The target is a bacterial DUF4125 domain-containing protein.

Target sequence: MGKSEIIDRVVDKELKMFTSVKADQPVSCQDDADGFKVFRSAQFQAWSEGTLVSYLNDLEKAESEGLNLMTMKYARMERKIPSIHENPQVIQMIGEMVAIQAGWQKEMIQKYPSVMARGRPIDELSNTAAMTSFKKYLSCELETYSQMTLTHLFRDIMNCYSTGNNMSAMIYETMVKNLGYESLVAAEEEISCR

Starting nanobody, numbered sequentially like the target: EVQLVESGGGLVQPGGSLRLSCAASGYTFGIDEMGWYRQAPGKGREFVAAIGILGSTDYADSVKGRFTISRDNSKNTVYLQMNSLRAEDTAVYYCAAIFFSRGFKTYWGQGTQVTVSS

Here is the predicted structure of the unmutated complex.
């Protein structure tokens, strides 16, 4: 099974879980899920195959047990359930991954403000609020991953970090190319000129 | 494209009440959180209240017990009921819609003015 096929299966399972989250708001049958698929596929393209296989196993195990990882993520964000991991080393690993990825996200906002805002000016105060929301969401998402997936992902992140490569830049480059832009730089120029 | 339209602002006496509304339209699939922020002249934009996809609410300490956030899913609308208003609540109030799963994008409304004066 190739990496692209693994990504497609992961995204399909995630989308099914996401649309199944009990929400106060109905989702129409004409909903456009393409934005979800574009972004999630771009993220998973940046992950190693080993991380993706481990995460696919997490999703399959959750499905077989009748668990919805997306519901668990939102329940954590909204403080409806306690911390999913109790092992201090795992909790620390999640914290380190959040810190690194938050730094990368801040770089993206500074370097590509139009892409990150998508046509709306960002002031420093709006950026601060967005970073707080980003850290909270990411921390809760990582909590839904198994220790094995977290260990694989941590290695992927550290490989990028130690070589001076911004994994978020890779993700957004893939995303904008999938949206029809030539590059991240081109997307920034085109959006800023609107 | 998501558009947010706030309404319900105005001039009110101290101790009075206002109800703000924020209607979301366009491609609203996947809104993870909606909330209210406010900005007084010469000050930073501050958090007021938020409501999550599962219905849990959160409030700034300065407004707890006086403000209530709620949501009407059939109208894609979030509300802020503001009671016992004080002069320090005077600000432009902004609605926010946050999409984590679509690239961590936050959409903002244009804002609605709330003025509390005697």

All structures and binding outcomes here are computed predictions rather than measurements.

Problem. Binder G30, in CDR1, only grazes target F18. Does G30K gain or lose predicted affinity relative to the starting design?

Solution. It gains, and G30K is carried forward. The lysine hydrogen-bonds to the backbone of target F18 and lies against target F18, V21, A23 and V27. Its long chain probably reaches surface that glycine leaves bare, although binder F29 gives up some contacts.

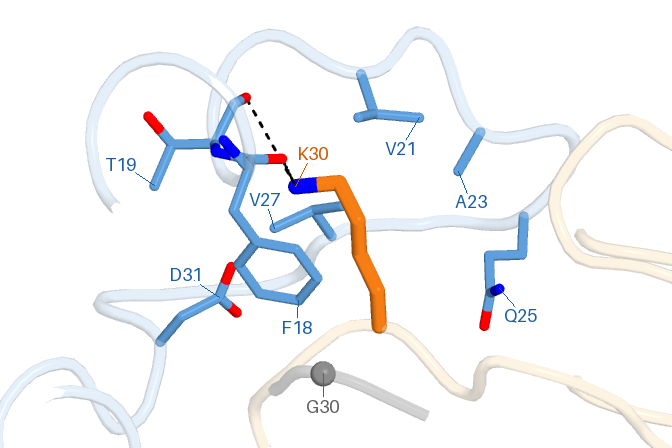
G30K near target F18, V21, A23 and V27, with the old residue gray, the new one orange and target residues blue. Here and below, any dashes link polar atoms that lie close in one sampled model; a bond that most other predictions lack is treated as absent in the text.

Problem. Binder G55, in CDR2, makes a backbone hydrogen bond to target E78. Assume G55R is introduced. Is binding predicted to drop?

Solution. Yes, it is predicted to drop. Arginine keeps that bond and forms a salt bridge with target D24, but binder R71 loses its own bridge to D24. The new pairing may merely replace an old one, while sacrificing glycine's backbone freedom.

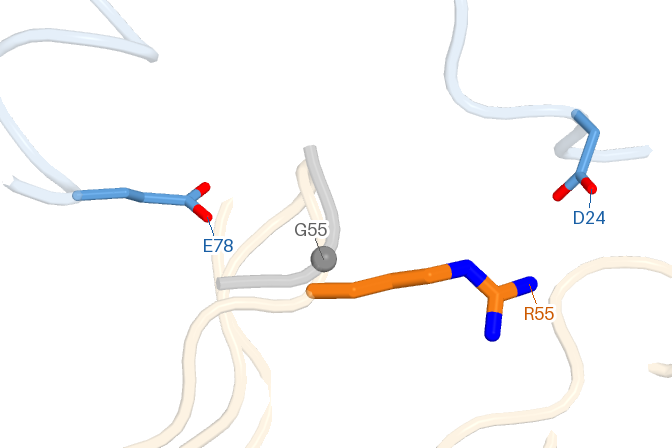
G55R with target D24 and E78.

Problem. Binder S56, in CDR2, hydrogen-bonds to target E78 and K80, while S101, in CDR3, touches target F36. Is S56G+S101T predicted to bind worse than the best design so far?

Solution. No, it is predicted to bind better, and both substitutions stay. G56 keeps only the backbone bond to target E78, and T101 still touches target F36. Glycine may relax the turn, or threonine's methyl may suit the aromatic neighbor, but the contacts do not explain the gain.

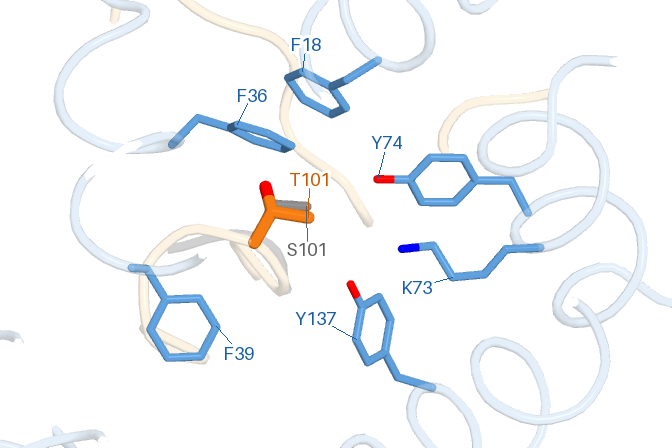
S101T among target F18, F36, F39 and Y74.

Problem. Binder F100, in CDR3, rests against target M77, S133 and Y137. Does F100M gain or lose predicted affinity?

Solution. Neither, so F100 stays. Methionine retains target M77 and Y137 but loses S133. A flexible hydrophobic chain can apparently stand in for the ring.

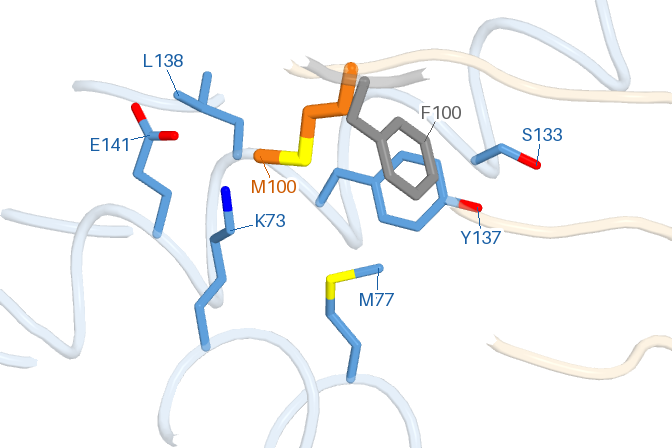
F100M with target M77, S133 and Y137.

Problem. Binder L54, in CDR2, touches target Y74, A75, E78 and K80, and Y107, in CDR3, touches target R118. Assume L54V+Y107F is introduced. Is binding predicted to drop?

Solution. Yes, it is predicted to drop sharply, and the pair is discarded. V54 touches and backbone-bonds to target E78 and K80 but misses Y74 and A75, while F107 still meets target R118. Valine's shorter reach is the likelier cause, though this round does not isolate it.

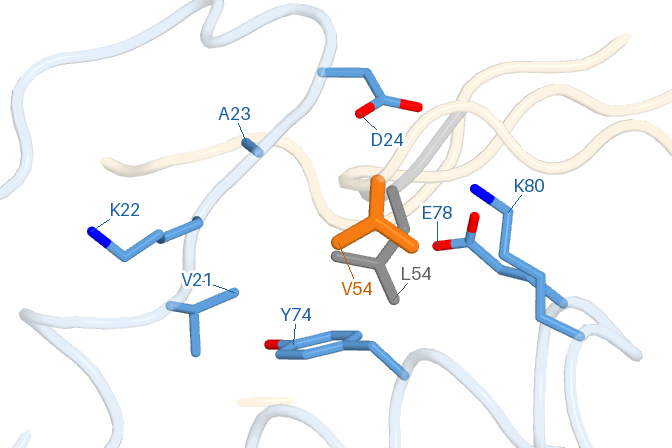
L54V near target Y74, E78 and K80.

Problem. Binder E33, in CDR1, forms a salt bridge with target K136, and I98, in CDR3, just brushes target S133. Is E33L+I98D predicted to bind worse than the best design so far?

Solution. Yes, far worse, and no reliable binding arrangement emerges. Leucine cannot form the salt bridge, and aspartate may put a charge where water is scarce. Either could contribute, and neither is kept.

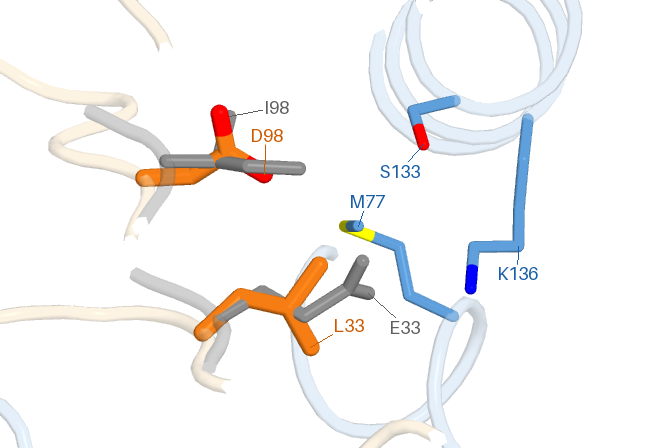
E33L+I98D laid onto the earlier design's pose, with target M77, S133 and K136.

Problem. Binder F29, in CDR1, touches target D32, and binder F100 meets target M77, S133 and Y137. Does F29R+F100P gain or lose predicted affinity?

Solution. It loses and is set aside. R29 touches target D32 without forming a salt bridge, and P100 trades the old partners for target F18. The binder shifts, breaking its bonds to target K136 and Y172. Short, rigid proline may reshape CDR3, though the arginine could also matter.

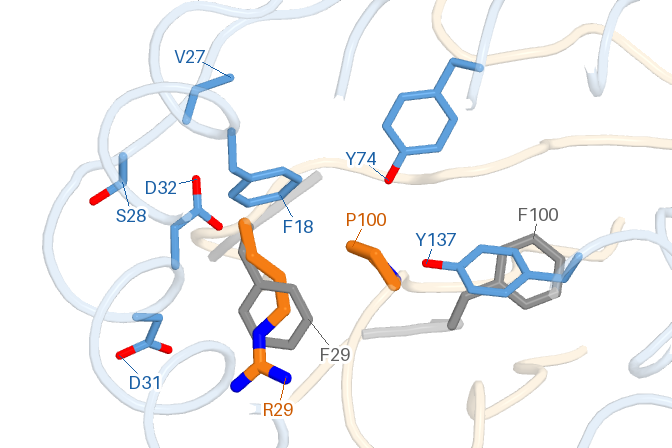
F29R+F100P with target F18, D32 and Y137.

Problem. Binder K30 touches target F18 and hydrogen-bonds to its backbone, while binder T101 touches target F36. Assume K30I+T101I is introduced. Is binding predicted to drop?

Solution. Yes, it is predicted to drop, so K30 and T101 remain. I30 meets target F18 and C29 without the hydrogen bond, and I101 spreads over target F18, F36, R40 and M70. The added nonpolar contact may not repay the lost bond, or isoleucine may crowd position 101.

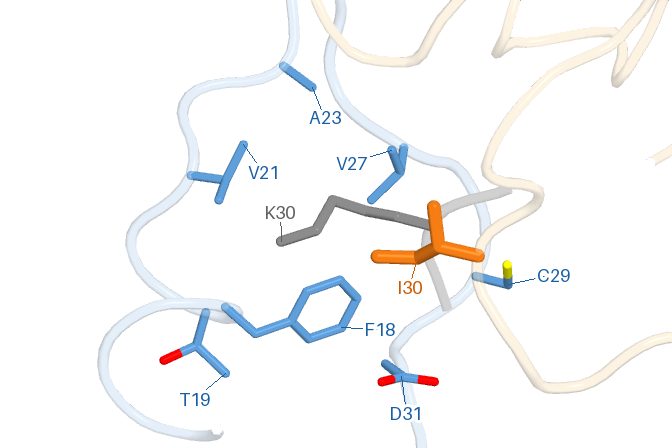
K30I near target F18, T19 and C29.

Problem. Binder D32, in CDR1, hydrogen-bonds to target Y74, and binder F104, in CDR3, rests against target F134. Is D32E+F104G predicted to bind worse than the best design so far?

Solution. No, it is predicted to bind far better, and both are carried forward. E32 keeps the bond to target Y74 and also reaches target F18, while G104 makes a backbone hydrogen bond to target R120. Binder F29 gains target F18 and F36, and binder E33 loses target K136. Longer reach in CDR1 and less bulk in CDR3 may together let the loops settle better.

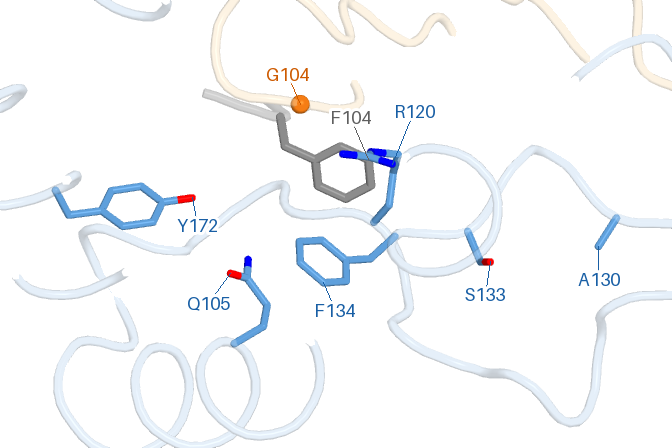
F104G near target R120, F134 and Y172.

Problem. Binder E32 touches target F18 and hydrogen-bonds to target Y74, and T106, in CDR3, bonds backbone to backbone with target R118. Does E32D+T106Y gain or lose predicted affinity?

Solution. It loses, and neither is kept. Binder D32 holds target Y74 and forms a salt bridge with target R120 but misses F18. Y106 keeps its backbone bond and covers target R118 through P121, plus M131. However, binder F29 leaves target F18 and F36, suggesting that this aromatic patch matters more than the added contacts.

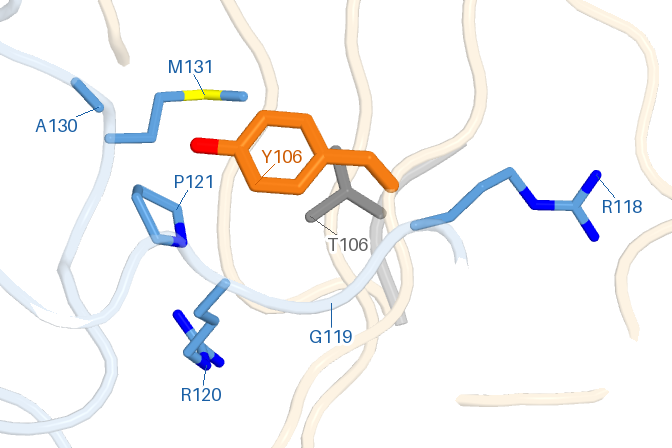
T106Y with target R118, G119, R120, P121 and M131.

Problem. Binder F29 lies against target F18, D31, D32 and F36, and binder G55 backbone-bonds to target E78. Assume F29M+G55T is introduced. Is binding predicted to drop?

Solution. Yes, it is predicted to drop steeply, with no dependable placement on the target, so the pair is rejected. Losing the ring may loosen CDR1, and branched threonine may strain CDR2. Their shares cannot be separated.

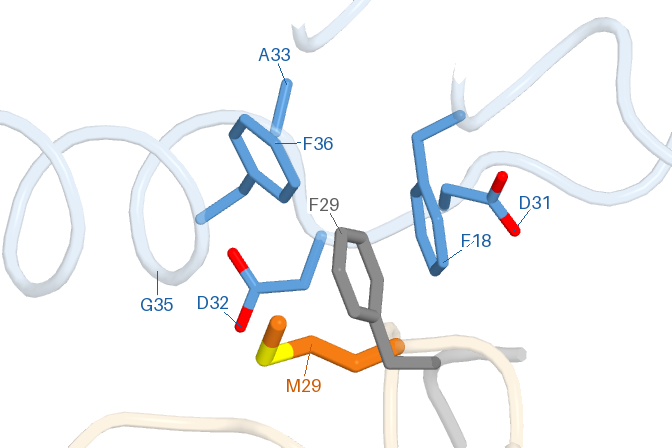
F29M laid onto the earlier design's pose, with target F18, D31, D32 and F36.

Problem. Binder G55 meets target E78 through a backbone hydrogen bond. Is G55D predicted to bind worse than the best design so far?

Solution. Yes, worse, and glycine stays. The bond survives, and binder L54 adds one to target K80, so the contacts show no obvious fault. Since both charges fare poorly at 55, the turn probably favors a backbone shape that glycine adopts most easily.

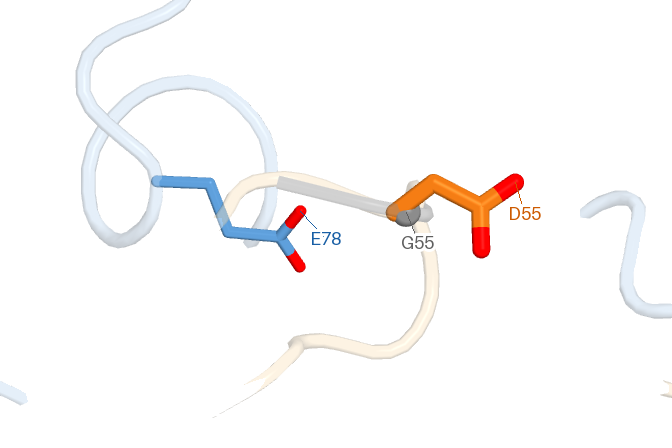
G55D beside target E78.

Problem. Binder G55 backbone-bonds to target E78, and binder Y107 leans on target R118. Does G55L+Y107D gain or lose predicted affinity?

Solution. It loses and is not kept. L55 retains only the backbone bond, and D107 finds no lasting partner despite its charge being opposite to that of target R118. Binder F29 also slips off target F18 and F36. A strained turn, the missing tyrosine ring or both could be responsible.

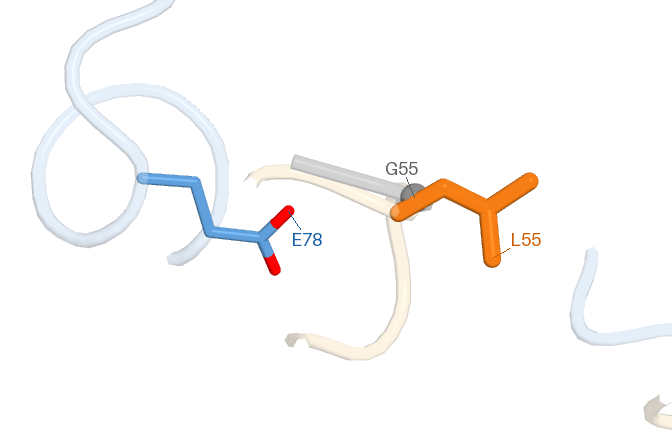
G55L beside target E78.

Problem. Binder F29 contacts target F18, D31, D32 and F36, while binder E33 now touches target M131 and hydrogen-bonds to target T132. Assume F29I+E33H is introduced. Is binding predicted to drop?

Solution. Yes, a large drop is predicted, and the complex has no convincing arrangement, so both are discarded. Isoleucine lacks the flat aromatic face, and histidine may be unable to reproduce glutamate's hydrogen bonds. Either loss could be to blame.

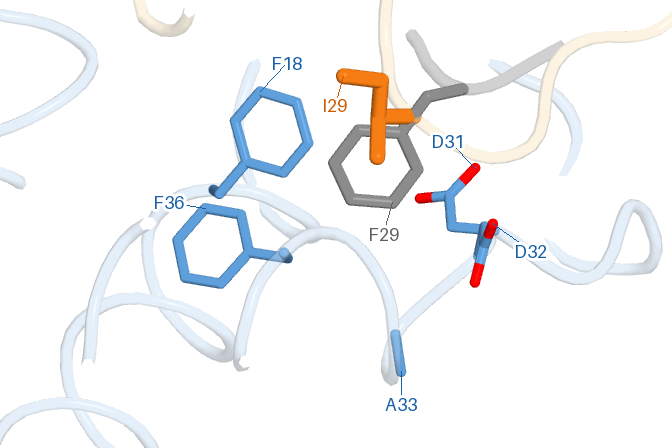
F29I laid onto the earlier design's pose, with target F18, D31, D32 and F36.

Problem. Binder I98 touches target R120 and M131. Is I98T predicted to bind worse than the best design so far?

Solution. No, they are comparable, and I98 stays. Threonine keeps target R120 but loses M131, and binder F29 loses target F18. Position 98 seems to tolerate a smaller, uncharged side chain, and F29's contact with target F18 alone appears dispensable.

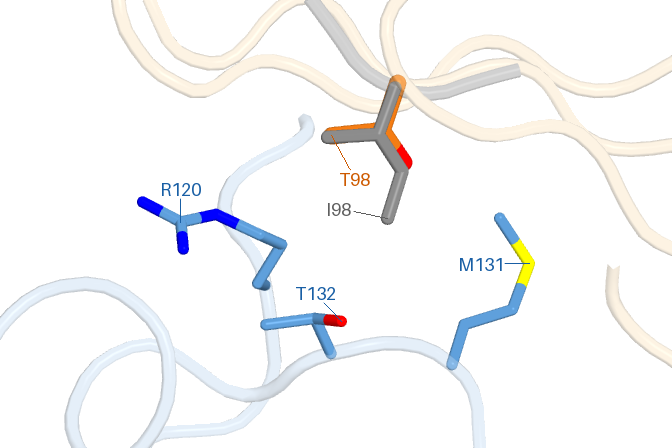
I98T with target R120, M131 and T132.

The best design overall carries G30K, D32E, S56G, S101T and F104G, and is predicted to bind far better than the start.

Final sequence: EVQLVESGGGLVQPGGSLRLSCAASGYTFKIEEMGWYRQAPGKGREFVAAIGILGGTDYADSVKGRFTISRDNSKNTVYLQMNSLRAEDTAVYYCAAIFFTRGGKTYWGQGTQVTVSS

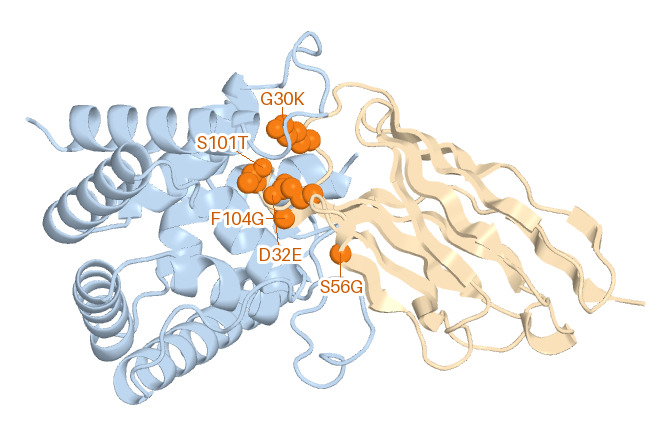
The final complex, with the target pale blue, the binder pale orange and side chains that differ from the start as orange spheres.

The predictions favor a CDR1 that covers the target's aromatic patch around F18, F36 and Y74. That means phenylalanine at binder 29, lysine at 30 to reach the target backbone, and glutamate at 32, with E33 bonding to target T132. In CDR2, they favor leucine at 54 against target Y74 and A75, followed by glycines at 55 and 56 whose backbones bond to target E78.

In CDR3, they favor a sizeable hydrophobic residue at 100 against target M77 and Y137, threonine at 101, glycine at 104 beside target R120, and tyrosine at 107 against target R118. Position 98 accepts isoleucine or threonine.

The predictions argue against side chains at 55, shortening L54, and replacing F29 or E33, and against added contacts that come at the expense of the aromatic patch. The single-substitution evidence is for lysine at 30, glycine at 55 and the tolerance at 98 and 100. The other preferences rest on paired substitutions and are less certain.